Mutations in a minibinder against a DjlA N-terminal domain-containing protein

The binder covers a largely helical surface of its target, the co-chaperone DjlA N-terminal domain-containing protein from Cytophagales. Nonpolar side chains mingle there with polar and charged ones, and short loops border the helices. All structures and binding effects described here are computed, not measured.

Target sequence: MSQKEKSLAHFQNLYLLAMADDKLEIEEKIFLTEITRKLGLSLEDVSPVIDNYKNLDMVIPETNEQRLHQLKDLVRMMVIDAQIHDDEYTICLRFAEKYGFSQGTLEGLIDQVIKEEKMN

Starting binder sequence: SERIRRLIDELARSLAGNPELISLIQAAYHIFFRPAERSGDPEERRRSSEALERLLRRIERHRAELAQ

Backbone model:
């Protein structure tokens, strides 16, 4: 996959998690905007994902390093409002399992992210 | 929405040499408002307008600082 394709797949996975209940919280909108900036994505890149998310599936990254990096961003978004919603946890766990990680690894990442957010 | 359109127009004029940032602002608009368009919920639209306006004003402040 090209770097653009990897970046867009990462945005897609985040968007699917955020839209688990067909709603976006303000904090998730801000996070998705920052991810768009960080990955160098344009409106043309992200609008097909935003407009058609119900027809899209997760994209499993090629390497374990990419999978872990992406799972950490998924966790960051899941905990962004200091609450873990059951629907988001269930979907985030599905991402972790598809990436080949255990629930224990996911819970360790959650603890790590919460610790990092308190340092800000 | 008229304040946001004005702010976007103002930023687009000052950002004429930065097409990536202009595209980011357009993407932010799409991210913020597409859910409200689907739901038709006026309160979601209002909250999104307020939040986007705050974000755009932060971008404007940072741009002004970087131009110094």
């Amino acid at each position: 996959m090209s770097q653009k394709e990897k970046s867009l797949a990462h945005f897609q996975n985040l968007y699917l998690l955020a839209m688990a209940d067909d709603k976006l919280e303000i904090e998730e909108k801000i996070f998705l905007t920052e991810i768009t900036r960080k990955l160098g994505l344009s409106l043309e890149d992200v609008s097909p994902v935003i407009d058609n998310y119900k027809n899209l599936d997760m994209v499993i990254p090629e390497t374990n390093e990419q999978r872990l990096h992406q799972l950490k961003d998924l966790v960051r978004m899941m905990v962004i409002d200091a609450q873990i919603h059951d629907d988001e946890y269930t979907i985030c766990l599905r991402f972790a399992e598809k990436y080949g990680f255990s629930q224990g690894t996911l819970e360790g990442l959650i603890d790590q992210v919460i610790k990092e957010e308190k340092m800000n | 929405s008229e304040r946001i359109r004005r702010l976007i127009d103002e930023l687009a004029r000052s950002l004429a040499g930065n097409p990536e940032l202009i595209s980011l602002i357009q993407a932010a608009y799409h991210i913020f408002f597409r859910p409200a368009e689907r739901s038709g919920d006026p309160e979601e639209r209002r909250r999104s307008s307020e939040a986007l306006e705050r974000l755009l004003r932060r971008i404007e402040r940072h741009r002004a600082e970087l131009a110094q």

The 68-residue binder has three helices and meets the target through the second and third. Each mutant is built on, and compared with, the best design so far, called the baseline. All mutations are in the binder.

Mutant 1. With p.Gln26Val, p.His30Arg, p.Phe32Glu and p.Glu44Arg, the binder is likely far looser than the baseline. No reliable pose emerges, so only the old contacts offer clues. Gln26 and His30 lie against target Leu43, while Phe32 and Glu44 engage target Lys29. Arg44 would turn a salt bridge into a repulsion, and Glu32 would replace nonpolar packing with a charge.

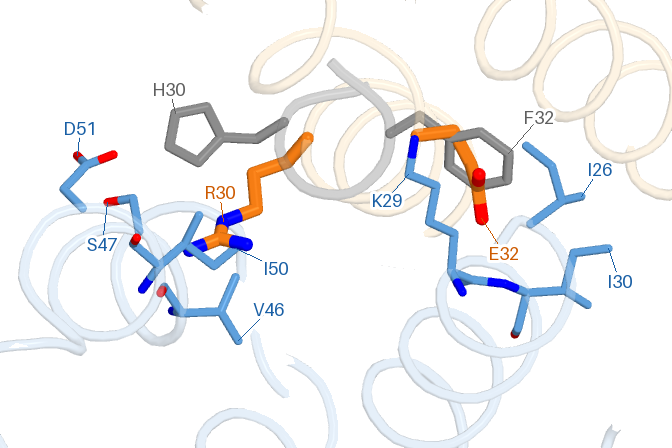
p.His30Arg and p.Phe32Glu are laid onto the baseline pose near target Lys29, Ile30, Ile50 and Asp51, with old side chains gray, new ones orange and target residues blue. Each close-up shows one of several predicted models, with close polar atoms joined by dashes; the text follows the consensus of the predictions, so the two can differ.

Mutant 2. The p.Ala28Val, p.Ile31His, p.Phe32Leu and p.Ser48Phe changes are predicted to decrease affinity sharply. The binder's placement becomes uncertain. In the baseline, Ile31 packs against target Lys29 and Leu32, a role that polar histidine may fill poorly. Phe48 cannot make the hydrogen bond that Ser48 offers target Lys29.

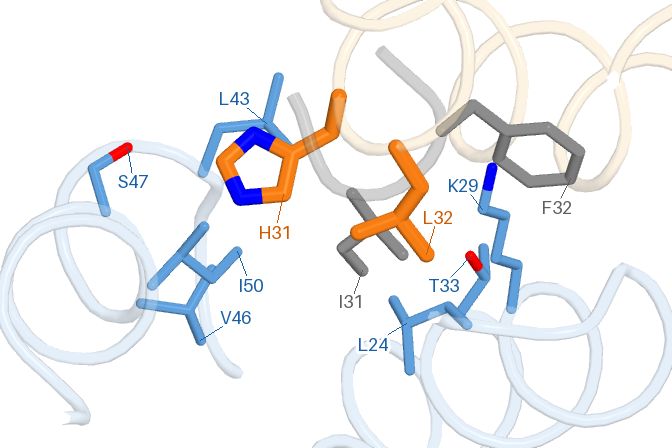
p.Ile31His and p.Phe32Leu are shown with target Leu24, Lys29, Thr33 and Ile50.

Mutant 3. With p.Ser23Leu, p.Ile31Leu, p.Arg38Lys and p.Glu44Asp in place, predicted binding falls steeply. Although mostly conservative, the set yields no dependable complex. Arg38 hydrogen-bonds to target Tyr15 and the target Ile50 backbone, which lysine may be unable to bridge. The shorter Asp44 may fall short of target Lys29, and Leu23 lacks the hydroxyl that serine can offer the target Leu43 backbone.

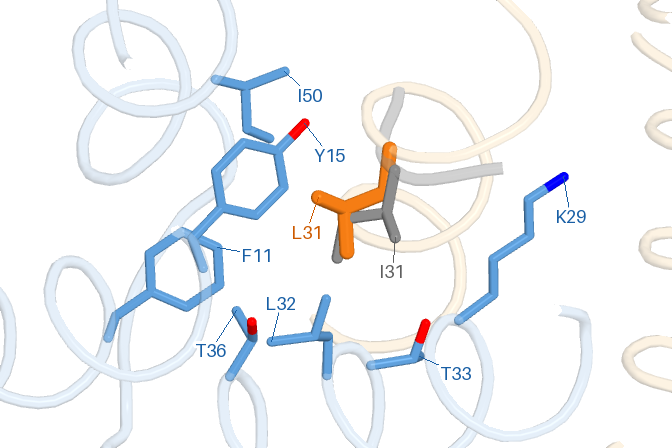
p.Ile31Leu is shown with target Phe11, Lys29, Leu32 and Thr33.

Mutant 4. Carrying p.Leu24Asn, p.Phe32Asp, p.Pro35Gly and p.Ala51Arg, the binder is likely much looser than the baseline. Its pose is unresolved. Each mutation disturbs a nonpolar contact: binder Leu24 on target Thr36 and Arg37, Phe32 on target Lys29 and Ile30, Pro35 on target Leu24, and Ala51 on target Ile26. Polar replacements and a flexible glycine probably cover these spots less well.

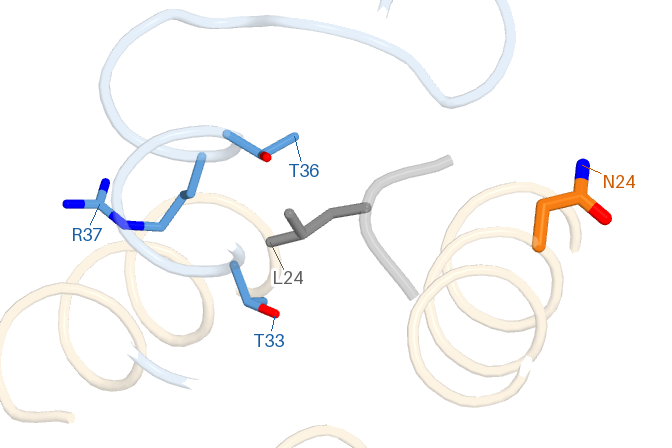
p.Leu24Asn is laid onto the baseline pose beside target Thr33, Thr36 and Arg37.

Mutant 5. Together, p.Ser23Thr, p.Ala28Thr, p.Glu44Tyr and p.Ser48Asp greatly decrease the binder's predicted affinity. No convincing pose is found. Tyr44 removes the charge that pairs with target Lys29, and an acid at position 48, where serine bonds to the same lysine, does not rescue this set. The branched threonines may also strain helix 2.

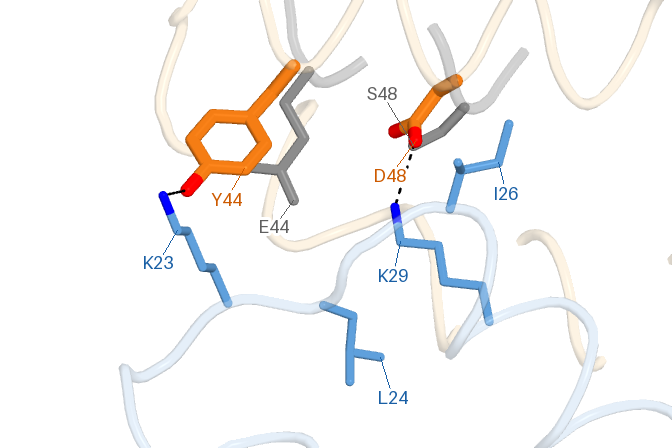
p.Glu44Tyr and p.Ser48Asp are shown with target Lys23, Leu24, Ile26 and Lys29.

Mutant 6. With p.Glu20Arg, p.Ser23Asn and p.Arg61Ala in place, predicted binding rises. Positions 20 and 61 have no stable target contact before or after, and Asn23 only grazes target Leu43, giving up serine's backbone hydrogen bond. Binder Leu66 newly rests against target Arg37, but the contacts do not clearly explain the gain. All three mutations enter the baseline.

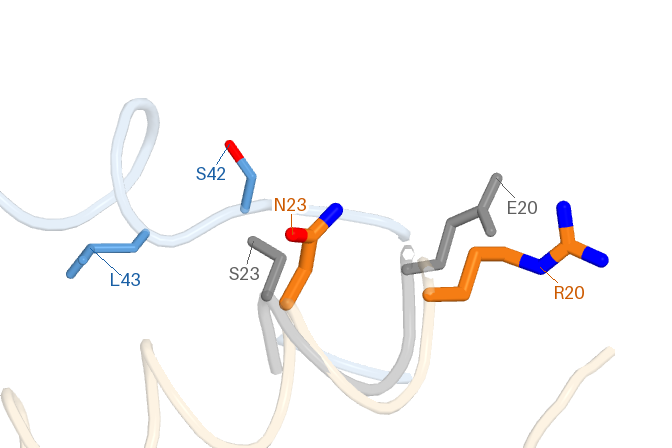
p.Ser23Asn and p.Glu20Arg are shown with target Ser42 and Leu43.

Mutant 7. With p.Gln26Tyr, p.Ala27Asn, p.His30Tyr and p.Phe33Met, the binder is likely tighter than the baseline. Where Ala27 simply touches target Leu43, Asn27 hydrogen-bonds to target Thr36 and the backbone of target Leu41 and Leu43. Its amide, both donor and acceptor, appears well suited to this helix-loop junction. Tyr30 keeps histidine's packing on target Leu43, Ser47 and Ile50 and its hydrogen bond to target Asp51, and adds packing on that aspartate. Tyr26 stays on target Leu43, and position 33 remains out of steady contact.

Elsewhere, binder Arg20 bonds to the target Arg37 backbone despite their like charges, Ile31 gains target Thr33, and binder Leu24 loses target Thr36. No mutation can be credited alone, and all four are carried forward.

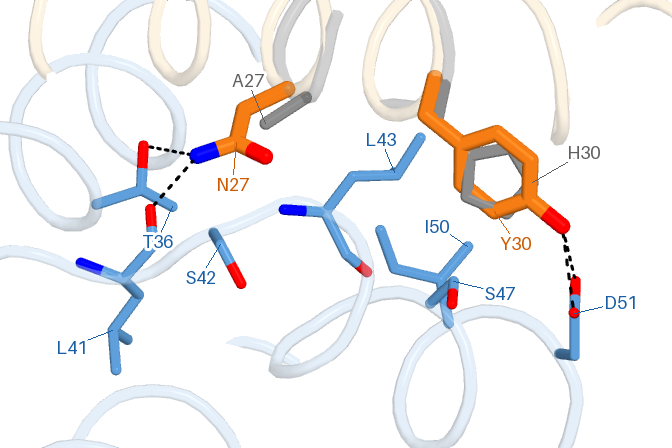
p.His30Tyr and p.Ala27Asn are shown with target Thr36, Leu41, Leu43, Ile50 and Asp51.

Mutant 8. The p.Ile31Val, p.Phe32Ser and p.Arg34Leu changes are expected to cut affinity severely. The complex cannot be modelled with confidence. Baseline Ile31 sits among target Phe11, Lys29, Leu32 and Thr33, a space valine may underfill. Ser32 gives up the aromatic ring, and Leu34 cannot reproduce arginine's salt bridge to target Asp51.

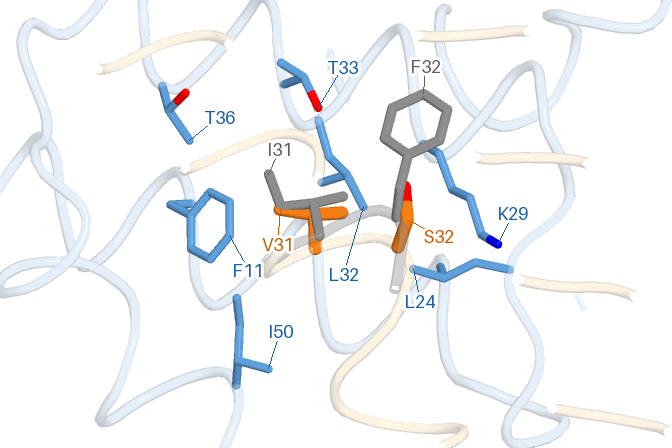
p.Ile31Val and p.Phe32Ser are shown with target Phe11, Lys29, Leu32 and Thr33.

Mutant 9. With p.Asn27Asp, p.Ala28Ser and p.Arg38Ala in place, modelled binding drops sharply. No trustworthy pose remains. Aspartate has asparagine's shape, but its side chain is charged and cannot donate hydrogen bonds, probably a poor match for the target backbone here. Ala38 is too short to take over arginine's contacts with target Tyr15, Ile50 and Tyr53.

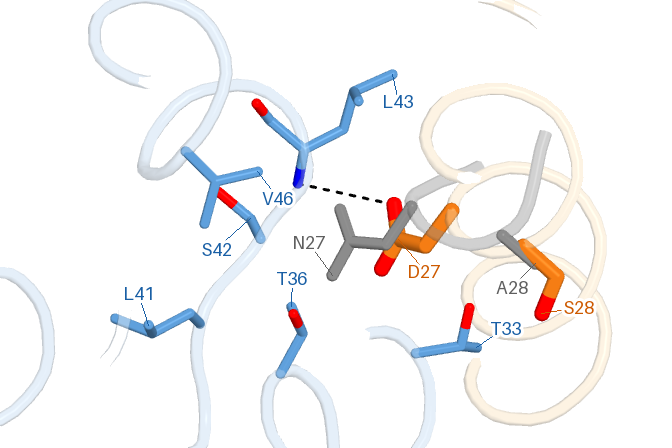
p.Asn27Asp and p.Ala28Ser are shown with target Thr33, Thr36, Leu41 and Leu43.

Mutant 10. Bearing p.Leu7Arg, p.Ile8Ala, p.Ile25Val and p.Arg58Tyr, the binder is likely tighter than the baseline. These positions span all three helices, and none touches the target steadily before or after. Binder Leu55 actually loses its contact with target Thr33, so the interface does not explain the gain. An effect on the binder's own fold is possible. All four mutations join the baseline.

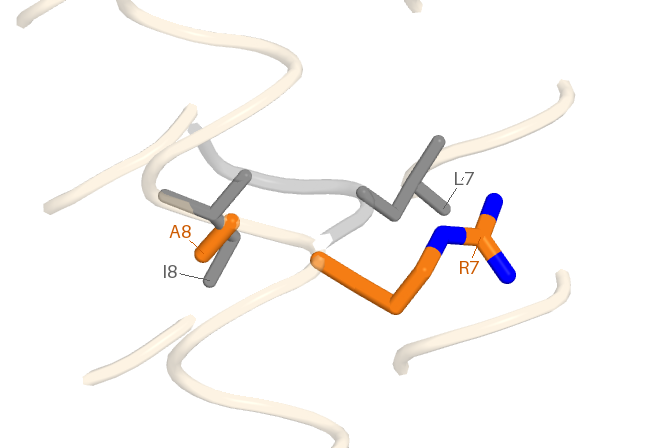
p.Leu7Arg and p.Ile8Ala are shown, with no target residue near enough to be drawn.

Mutant 11. The p.Leu24Ile, p.Ala28Val, p.Tyr30His and p.Phe32Tyr changes bring a large predicted decrease in affinity. The docking becomes uncertain despite the similar side chains. His30 offers less surface to target Ile50 and Asp51, and Tyr32 adds a hydroxyl to the ring lying on target Lys29 and Ile30. Branching at positions 24 and 28, both beside target Thr33, may also spoil the fit.

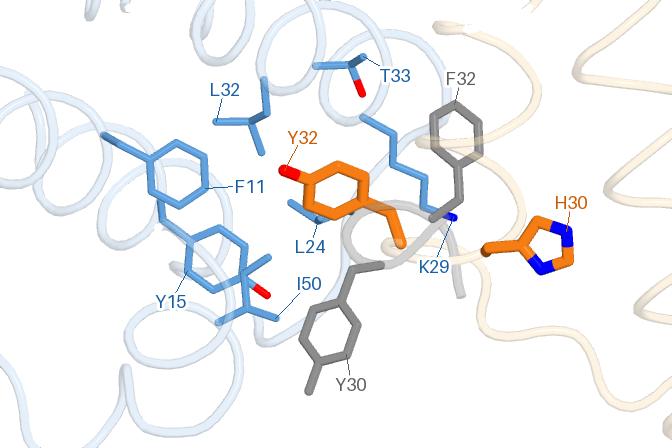
p.Phe32Tyr and p.Tyr30His are shown with target Leu24, Lys29, Thr33 and Ile50.

Mutant 12. With p.Tyr30Arg, p.Ile31Val, p.Phe32Leu and p.Ala36Gly in place, predicted binding falls a long way. The binder finds no well-defined position. Arg30 could in principle pair with target Asp51, but lacks the ring that covers target Leu43 and Ile50. Val31 and Leu32 shrink the packing around target Lys29, and glycine may loosen helix 2.

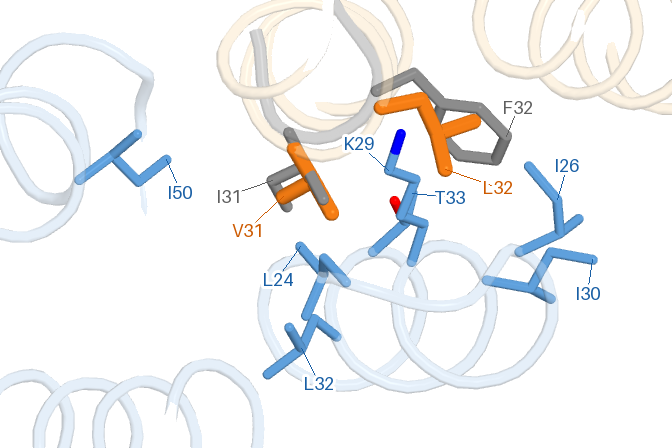
p.Ile31Val and p.Phe32Leu are laid onto the baseline pose near target Lys29, Ile30, Leu32 and Thr33.

Mutant 13. With p.Asn23Tyr, p.Phe32Val, p.Glu44Thr and p.Ala51Val, the binder is likely far looser than the baseline. No reliable complex forms in the model. Val32 and Thr44 remove both the ring and the acid that meet target Lys29. Tyr23 and Val51 add bulk where smaller residues already touch target Ser42 and Ile26, respectively, and may crowd them.

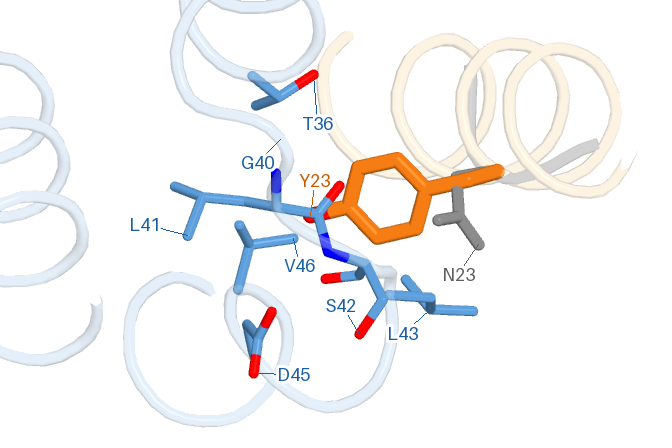
p.Asn23Tyr is laid onto the baseline pose beside target Leu41, Ser42 and Leu43.

Mutant 14. The p.Asn27Thr, p.Phe32Lys, p.Arg34Trp and p.Pro35Asn changes strongly decrease computed affinity. The pose is undetermined. Threonine probably cannot span Asn27's hydrogen-bond partners, Lys32 would put a positive charge beside target Lys29, and Trp34 forfeits the salt bridge to target Asp51. Pro35 only brushes the target but may shape the binder's backbone.

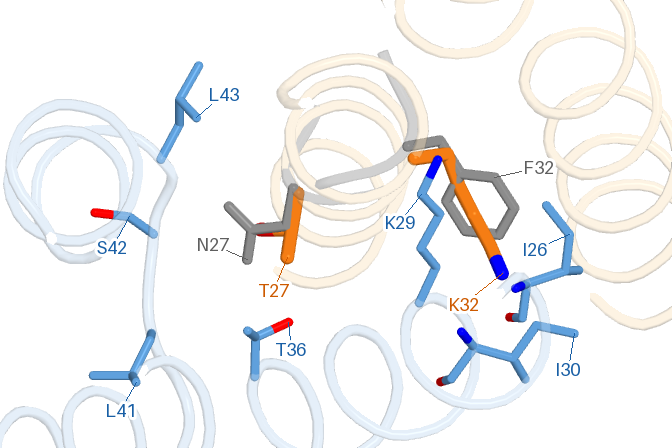
p.Asn27Thr and p.Phe32Lys are laid onto the baseline pose near target Lys29, Ile30, Thr36 and Leu43.

Mutant 15. With p.Ile31Tyr, p.Arg34Leu and p.Ala51Trp in place, predicted binding falls steeply. The binder cannot be placed with any assurance. Large rings may not fit where Ile31 meets target Phe11 and Leu32, or where Ala51 meets target Ile26. Leu34 could still touch target Ile50 but has no charge for target Asp51.

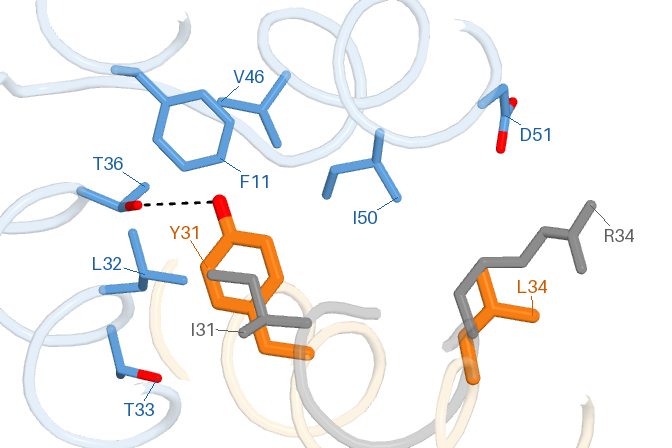
p.Ile31Tyr and p.Arg34Leu are shown with target Phe11, Leu32, Ile50 and Asp51.

Mutant 16. With p.Asn23Ser, p.Tyr30His, p.Met33Phe and p.Tyr58Arg, all returns to starting residues, the binder is likely much looser than the baseline. Here a pose persists. His30 keeps target Leu43 and Ile50 but loses target Ser47 and Asp51, and Ser23 only skims target Leu41 and Ser42. Binder Ile31 and Phe32 slip off target Thr33 and Ile30, respectively. New packing of binder Ala28 and Leu55 on target Thr33, and Pro35 on target Leu24, does not compensate. This fits a role for Tyr30 without isolating it, and positions 33 and 58, though out of contact, may matter too.

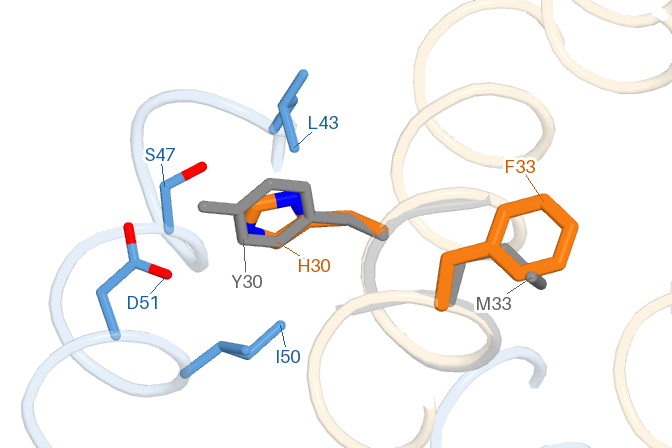
p.Tyr30His and p.Met33Phe are shown with target Leu43, Ser47, Ile50 and Asp51.

The best design overall is mutant 10, which also carries the mutations of mutants 6 and 7. Its interface is modelled with confidence, and its predicted binding is far stronger than that of the starting binder.

Final binder sequence: SERIRRRADELARSLAGNPRLINLVYNAYYIFMRPAERSGDPEERRRSSEALERLLRYIEAHRAELAQ

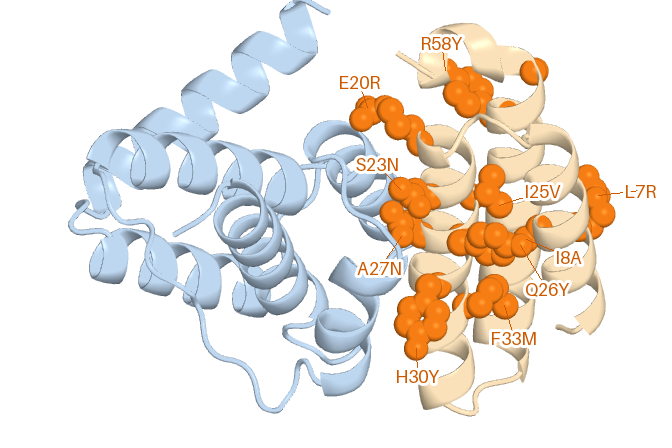
The final complex is shown with the target pale blue, the binder pale orange and side chains that differ from the start as orange spheres.

Because mutations always come in groups, the preferences at single positions are inferences. The predictions favor an interface carried mainly by binder helix 2. It has an amide at position 27 for target Thr36 and the backbone of target Leu41 and Leu43, and tyrosine at 30 to cover target Leu43 and Ile50 while bonding to target Asp51. Leucine at 24, isoleucine at 31 and phenylalanine at 32 supply nonpolar packing along the target helix from Lys29 to Arg37. Arginines at 34 and 38 meet target Asp51 and the target Ile50 backbone, respectively. From helix 3, glutamate at 44 and serine at 48 hold target Lys29, and a small alanine at 51 fits against target Ile26.

The predictions argue against placing positive charge near target Lys29, removing the charge at 34 or 38, or adding bulk at 51. Every mutant that alters binder Ile31 or Phe32 fares much worse, even when the replacement is similar. The predicted gains come from sets that leave both intact and change either the residues facing the target Leu43 region or positions outside the interface.